Side-chain requirements of a minibinder against a WYL domain-containing protein

The surface that the binder covers on its target, a WYL domain-containing protein, combines β-strands, neighbouring loops and a helical stretch near the C-terminus of the sequence shown. The 91-residue minibinder meets it with helices 1 and 3. Every structure and every effect on binding described here is computed, not measured.

Target sequence: MGSFVEINDTLQLTKEQGFPQELDLEKHLKNPYAAKDFENKVFEFKDKPSVRIYKMPPVRNFLVENREGKWIYWGLVHIIEVRHDYINKTTSGKFKIIYINSPKEMKQAQTLIDIDLENDYFK

Starting binder sequence: MSERERLFEEIMGKIFDLIDETQNSRRNAREKLERAIRVAEEFRRIRGIFTQDEAYVVYKVMMNLVRIMAKFFKSPEQQRLIRRIEEILNS

Predicted complex (target, then binder):
Amino acid sequence: MGSFVEINDTLQLTKEQGFPQELDLEKHLKNPYAAKDFENKVFEFKDKPSVRIYKMPPVRNFLVENREGKWIYWGLVHIIEVRHDYINKTTSGKFKIIYINSPKEMKQAQTLIDIDLENDYFK
Amino acid sequence: MSERERLFEEIMGKIFDLIDETQNSRRNAREKLERAIRVAEEFRRIRGIFTQDEAYVVYKVMMNLVRIMAKFFKSPEQQRLIRRIEEILNS
Repeated sequence: MGSFVEINDTLQLTKEQGFPQELDLEKHLKNPYAAKDFENKVFEFKDKPSVRIYKMPPVRNFLVENREGKWIYWGLVHIIEVRHDYINKTTSGKFKIIYINSPKEMKQAQTLIDIDLENDYFK
Repeated sequence: MSERERLFEEIMGKIFDLIDETQNSRRNAREKLERAIRVAEEFRRIRGIFTQDEAYVVYKVMMNLVRIMAKFFKSPEQQRLIRRIEEILNS
């Protein structure tokens, strides 16, 4: 209790799992309108390890790994489809980005994200 | 910018300011909690003008704020105010 984000309240993606490569932190910090083009668009994610259940309501904090391996709080997504591969034990699906944090909002929240990740609750 | 978009941006800014202030200082807890209550009340009053997704965003970020406030503000009185915020959000 008291975490800013929790593992079952988060969609956490690496680049390989379906993150749009155009969502670049340096570009967003310099020109925040570039990332706003991705709001309300649908994306796929794939091959997240294990069978994962996304309980209702399916809105999640959205964390994406940057090029340096740091997890960045980009905003919020609405999960709209979940598929399970029970043979390979993976979860795939579709999500819509419903909010992209402004650069100010990212700065205001990122220390809390870093603290949550340091406390190993994503292990 | 439309009126809906302006109100959404204003509410989000208030929530993130409270997140930032709560993380940086435990001072003025009552004032911060009362501000959070007022934001929740404003959201309840006007939530019908937002799209469903906009309303989900505000709700989720308010709940993130509630979790951080609950982490730092532990007294029985502070916890009662936090429960008040939750009651408003879920009404």

All substitutions are in the binder. Each mutant is made from, and compared with, the working design, meaning the best design up to that point.

(1) Adding Asp53Glu to the binder should make binding much weaker. In helix 3, Asp53 forms a salt bridge with target Lys96 and lies against target Ile98, whereas the mutant cannot be placed reliably on the target. Glutamate keeps the charge but is one methylene longer, which suggests that reach matters here.

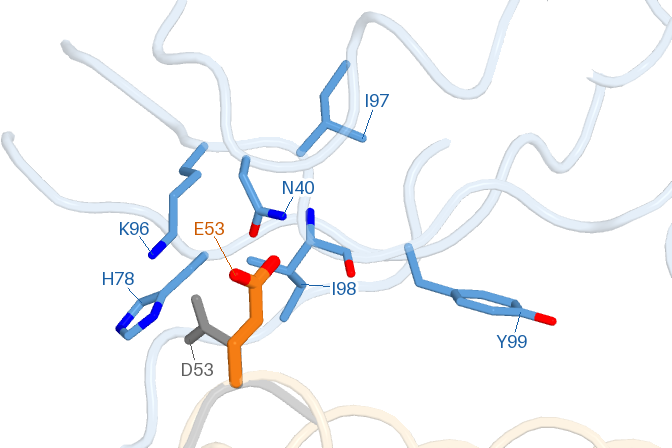
Asp53Glu overlaid on the earlier pose near target Lys96 and Ile98, with the old side chain gray, the new one orange and target residues blue. These views use one predicted model apiece and draw its polar contacts as dashes; the text follows the consensus of the predictions, so the two can differ.

(2) Once Met12Thr/Asp53Asn/Lys60Arg is adopted, the binder is predicted to bind far more loosely. Met12 in helix 1 rests on target Tyr99, while Lys60 in helix 3 pairs with target Asp9 and lies across Val59 and Leu76. The mutant shortens the first side chain, enlarges the second and removes the charge facing target Lys96. No dependable complex emerges, and the three effects cannot be separated.

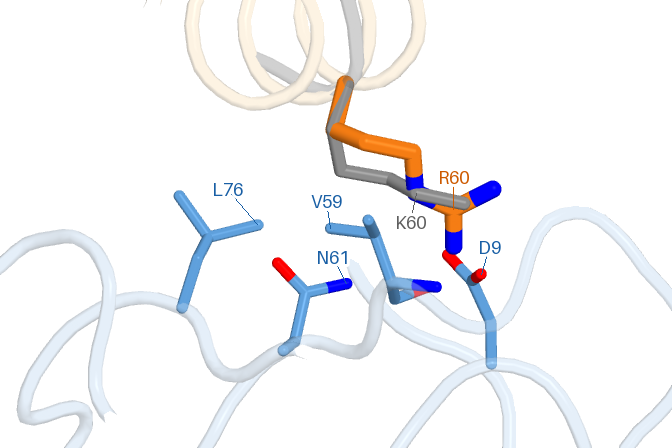
Lys60Arg overlaid on the earlier pose, with target Asp9, Val59, Asn61 and Leu76.

(3) Under Phe16Tyr/Asp20Phe/Lys60Asp, the predicted affinity falls steeply. In helix 1, Phe16 lies against target Glu105 and Gln108, and Asp20 also touches Gln108. The mutant adds a hydroxyl and a bulky ring beside this target helix while reversing the charge at position 60. Its binding mode is too uncertain to reveal new contacts.

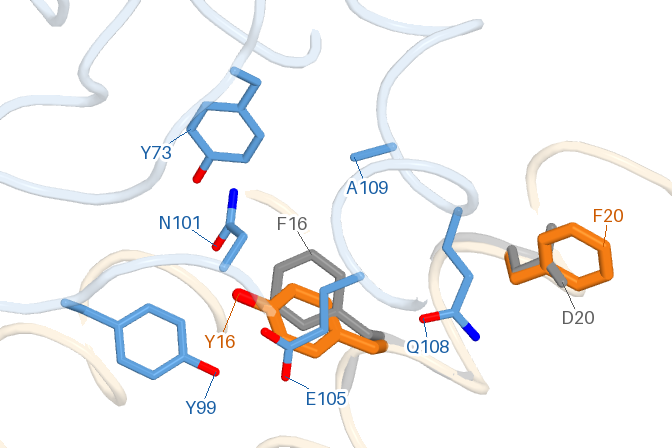
Phe16Tyr and Asp20Phe overlaid on the earlier pose, with target Glu105, Gln108 and Ala109.

(4) If Lys60Asp is introduced alone, binding is expected to weaken greatly, again without a well-defined complex. A short carboxylate is likely to be repelled by target Asp9 and to cover target Val59 and Leu76 poorly. This substitution could by itself account for the preceding result, leaving the other two unjudged.

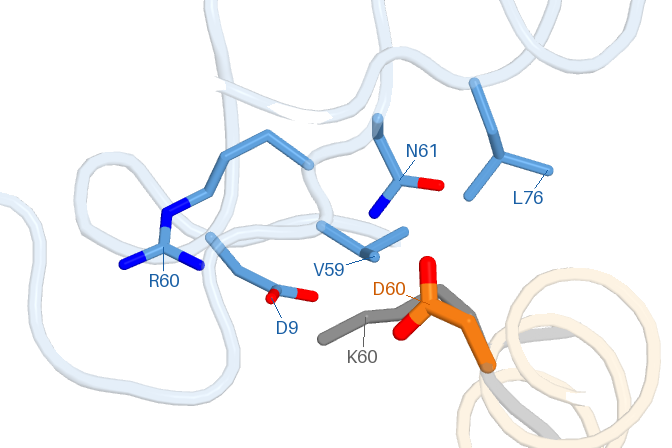
Lys60Asp overlaid on the earlier pose, with target Asp9, Val59 and Leu76.

(5) As a variant of the working design, Lys60His is predicted to be a stronger binder. Histidine gives up the salt bridge to target Asp9 but retains contact with target Val59 and Leu76. The ion pair is therefore dispensable in the model, and a largely uncharged ring may suit these aliphatic strand residues better than lysine does. This mutant becomes the working design.

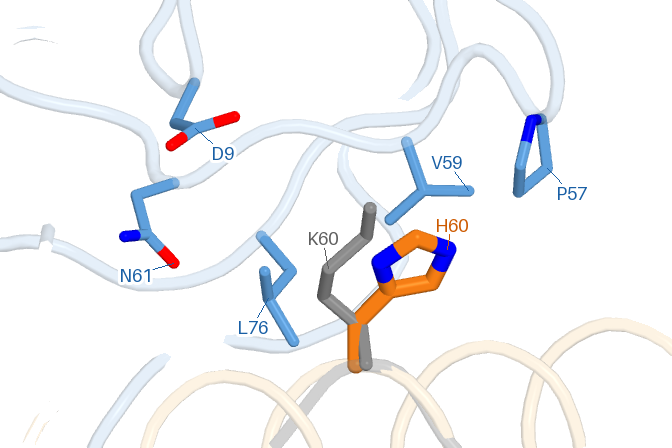
Lys60His with target Asp9, Pro57, Val59 and Leu76.

(6) Adding Phe8Arg/Asp20Arg/Val57Asn should weaken binding sharply. Phe8 in helix 1 contacts target Tyr99, Asp20 touches target Gln108, and Val57 in helix 3 sits among target Leu76, Ile98 and Tyr99. The mutant has no reliable placement. Polar groups at two nonpolar contacts are a plausible cause, although no substitution is isolated.

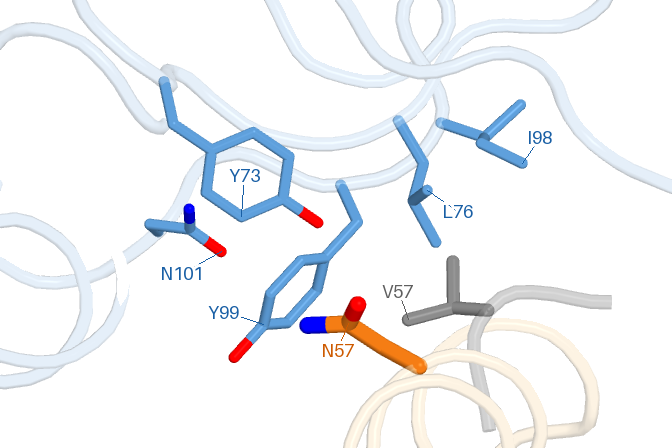
Val57Asn with target Leu76, Ile98 and Tyr99.

(7) With Asp17Gly/Tyr56Phe/Val61Ala in place, the binder is expected to hold the target much more loosely. Gly17 cannot make the side-chain hydrogen bond of Asp17 to target Gln108, and Ala61 loses a marginal contact with target Leu76. The ring at position 56 keeps target Val59 but exchanges His78 for Pro57. The binder shifts, gaining contacts with target Ile7 and His78 while its Asn64 loses a hydrogen bond to target Asn61.

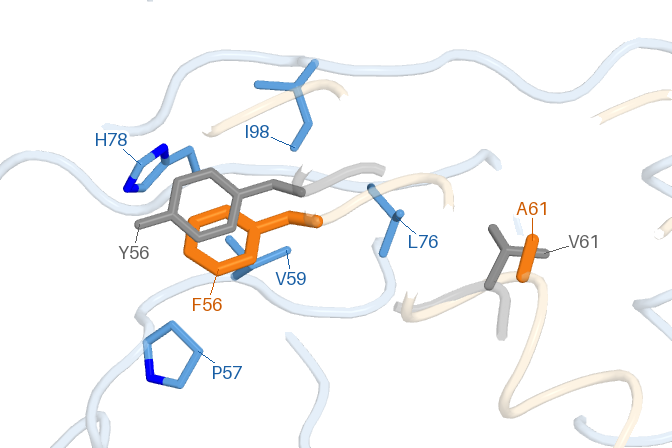
Tyr56Phe and Val61Ala with target Pro57, Val59, Leu76 and His78.

(8) Under Lys71Phe, the computed affinity moves downward. Both side chains at this helix 3 position lie against target Ile115, so the ring finds no additional partner. Elsewhere, binder Phe16 and Asp17 lose their hold on target Gln108, while contacts form with target Pro57 and His78. The disturbance of helix 1 may matter, but the local contacts do not explain it.

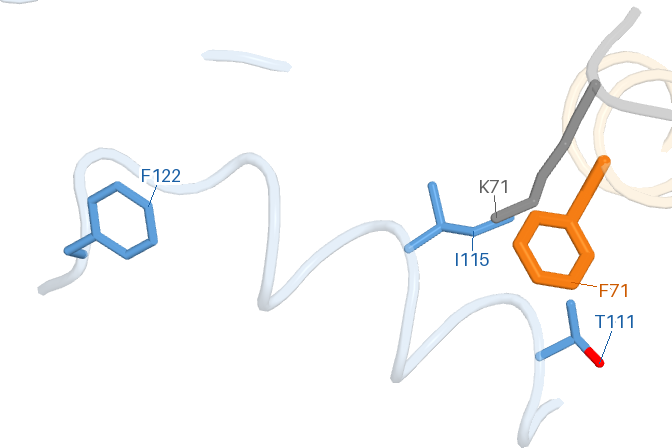
Lys71Phe with target Thr111, Ile115 and Phe122.

(9) If Asp53Glu/Tyr56Trp/Ile68Gln is introduced, modelled binding weakens greatly. The binder docks differently, leaving Glu53 without a consistent partner. Position 56 moves from target Val59 and His78 to Tyr73, Leu76 and Tyr99, and position 68 from target Leu112 to Asn40. Asp53Glu is already unfavourable alone, so the other substitutions cannot be assessed.

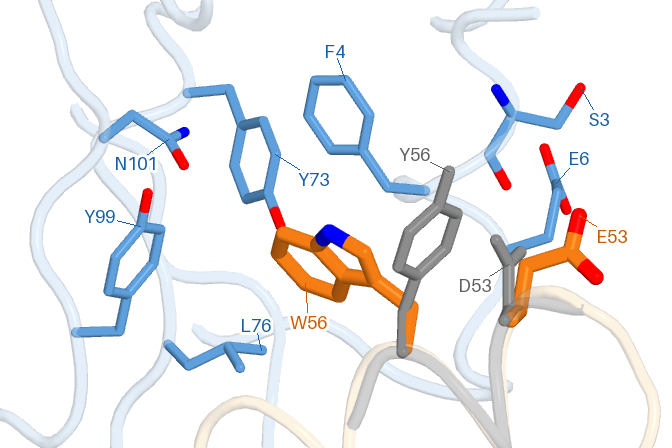
Tyr56Trp and Asp53Glu, with the earlier binder overlaid on the new pose, near target Tyr73, Leu76 and Tyr99.

(10) Relative to the working design, Met12Ser/Phe16Leu/Gln23Glu is predicted to be a much weaker binder. Ser12 no longer reaches target Tyr99, and Leu16 keeps target Glu105 but not Gln108. Gln23 donates or accepts hydrogen bonds at target Thr111 and the Gln108 backbone, whereas Glu23 only grazes these residues. Binder Phe8, Asp17 and Asp20 also lose contacts, suggesting that helix 1 loosens along its length.

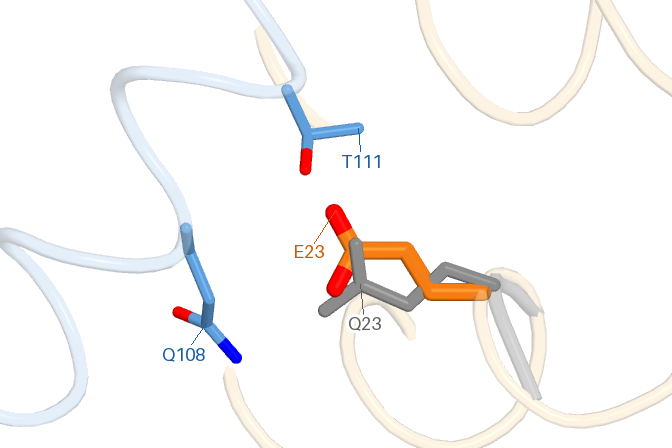
Gln23Glu, with the earlier binder overlaid on the new pose, near target Gln108 and Thr111.

(11) Adding Asp20Gly/Gln23Pro/His60Phe should make binding tighter. Gly20 nearly loses contact with target Gln108, and Pro23 stays against target Thr111 without the former hydrogen bonds. Phe60 covers target Pro57 as well as Val59 and Leu76, while binder Ile19 and Tyr56 gain target Ala109 and Pro57, respectively. Broader nonpolar packing may explain the gain, but the credit belongs to the set. All three substitutions are carried forward.

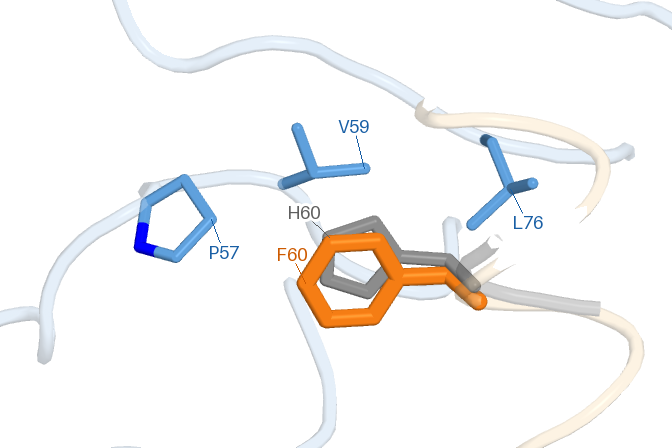
His60Phe with target Pro57, Val59 and Leu76.

(12) Once Ile19Ala is adopted, the binder is predicted to bind more loosely. Ile19 in helix 1 contacts target Ala109, whereas alanine touches target Leu112 instead, and binder Phe72 parts from target Thr111. The larger branched side chain probably fills space against the target helix that a methyl group cannot.

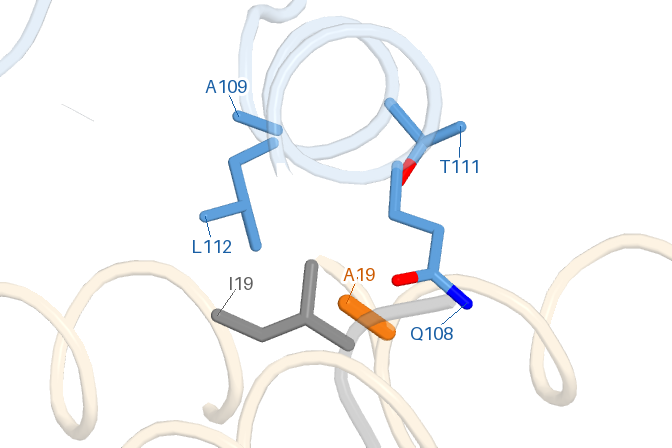
Ile19Ala with target Ala109, Thr111 and Leu112.

(13) Under Phe8Leu/Phe60Leu/Ile68Tyr, the expected affinity drops sharply. Leu8 loses target Tyr99, Leu60 keeps target Val59 and Leu76 but not Pro57, and Tyr68 remains on target Leu112. The binder shifts, losing further contacts with target Ile98, Gln108 and Leu112, although its Lys71 gains a salt bridge to target Asp116. Either lost ring, or the added bulk at position 68, could contribute.

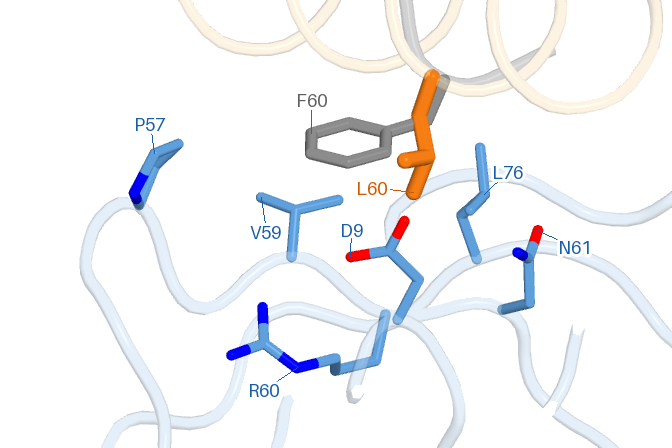
Phe60Leu with target Pro57, Val59 and Leu76.

(14) If Phe16Leu is introduced alone, binding is predicted to weaken greatly. Phe16 spans target Glu105, Gln108 and Ala109, but leucine retains only Glu105. As the binder shifts, its Asp17, Ile19 and Pro23 also lose their contacts with that helix. The broad ring thus appears to seat helix 1 in a way that leucine, although hydrophobic, does not.

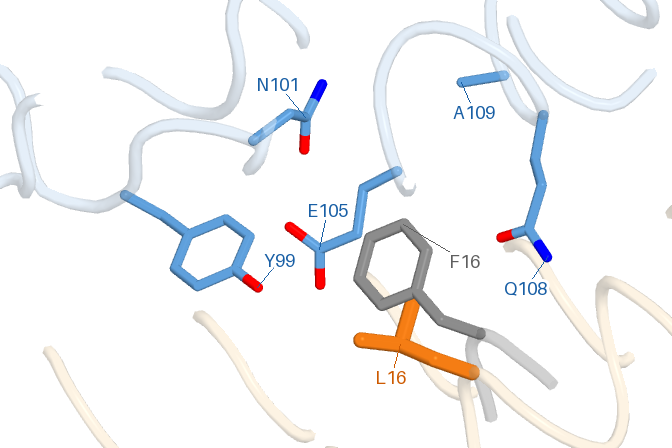
Phe16Leu with target Glu105, Gln108 and Ala109.

(15) As a variant of the working design, Arg67His is expected to bind about equally well. Arg67 in helix 3, which faces target Asp9 in the starting design, now forms a salt bridge with target Asp116. Histidine replaces this with a hydrogen bond to Asp116 and packing against target Leu112, apparently an even exchange. The working design keeps arginine.

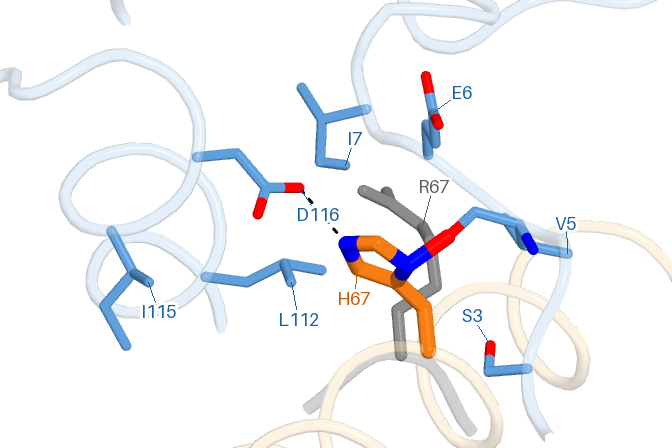
Arg67His with target Leu112, Ile115 and Asp116.

(16) Adding Met12Lys/Phe16Met/Val57Ala should make binding much weaker. Lys12 stays on target Tyr99 and gains a salt bridge to target Glu105. However, Met16 loses target Gln108 and Ala109, and Ala57 scarcely reaches target Leu76, Ile98 and Tyr99. The lost packing plausibly outweighs the new ion pair, though the individual effects are unresolved.

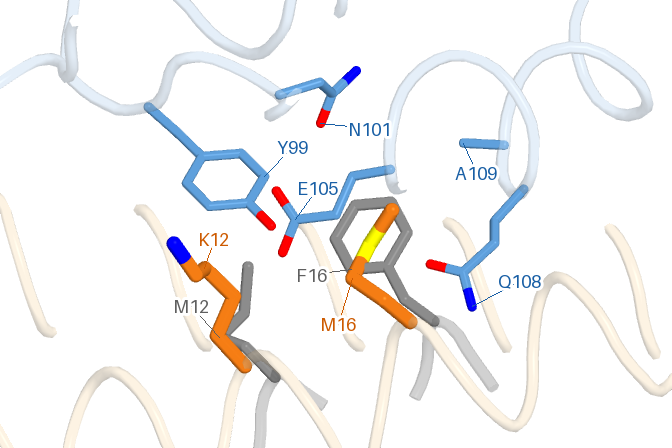
Phe16Met and Met12Lys with target Tyr99, Glu105, Gln108 and Ala109.

(17) With Phe8Thr in place, the binder is predicted to bind more loosely. The small polar side chain loses the contact that the ring makes with target Tyr99. A new salt bridge from binder Asp17 to target Lys104 and a hydrogen bond from binder Asp53 to target His78 apparently do not compensate.

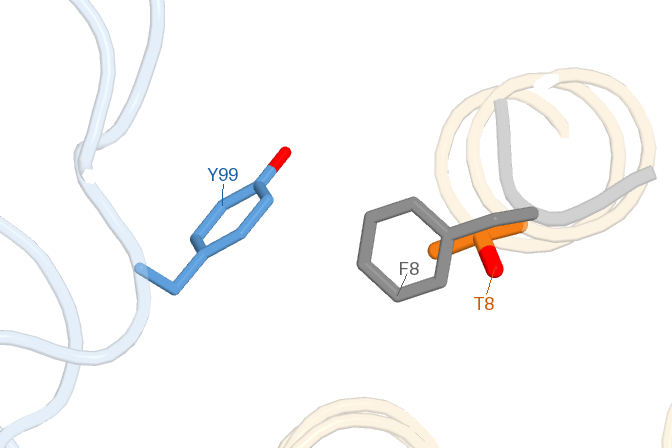
Phe8Thr with target Tyr99.

The best design overall is mutant 11, which differs from the start by Asp20Gly/Gln23Pro/Lys60Phe. It is predicted to bind far better than the starting design, and its interface is modelled with confidence.

Final binder sequence: MSERERLFEEIMGKIFDLIGETPNSRRNAREKLERAIRVAEEFRRIRGIFTQDEAYVVYFVMMNLVRIMAKFFKSPEQQRLIRRIEEILNS

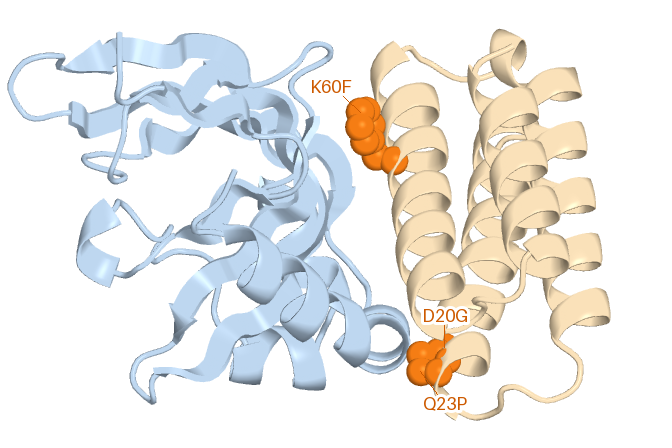
The whole final complex, with the target pale blue, the binder pale orange and side chains that differ from the start as orange spheres.

On the target's strands, the predictions favor an uncharged ring at binder position 60 over target Val59 and Leu76, with phenylalanine also reaching Pro57 in the best design. They favor Phe8 against target Tyr99 and the short acid Asp53 beside target Lys96. Binder Met12, Tyr56 and Val57 complete this largely nonpolar contact, although they are changed only in combination.

Along the target's helix, the predictions favor Phe16 across Glu105, Gln108 and Ala109, supported by binder Ile19. Binder position 67 accepts arginine or histidine opposite target Asp116, and position 71 does better with lysine, which pairs with target Glu118 in the final model, than with phenylalanine. The substitutions to avoid are smaller side chains at binder positions 8, 16 and 19, a longer acid at 53 and a negative charge at 60. New salt bridges and hydrogen bonds do not rescue predicted binding in the mutants that give up this packing.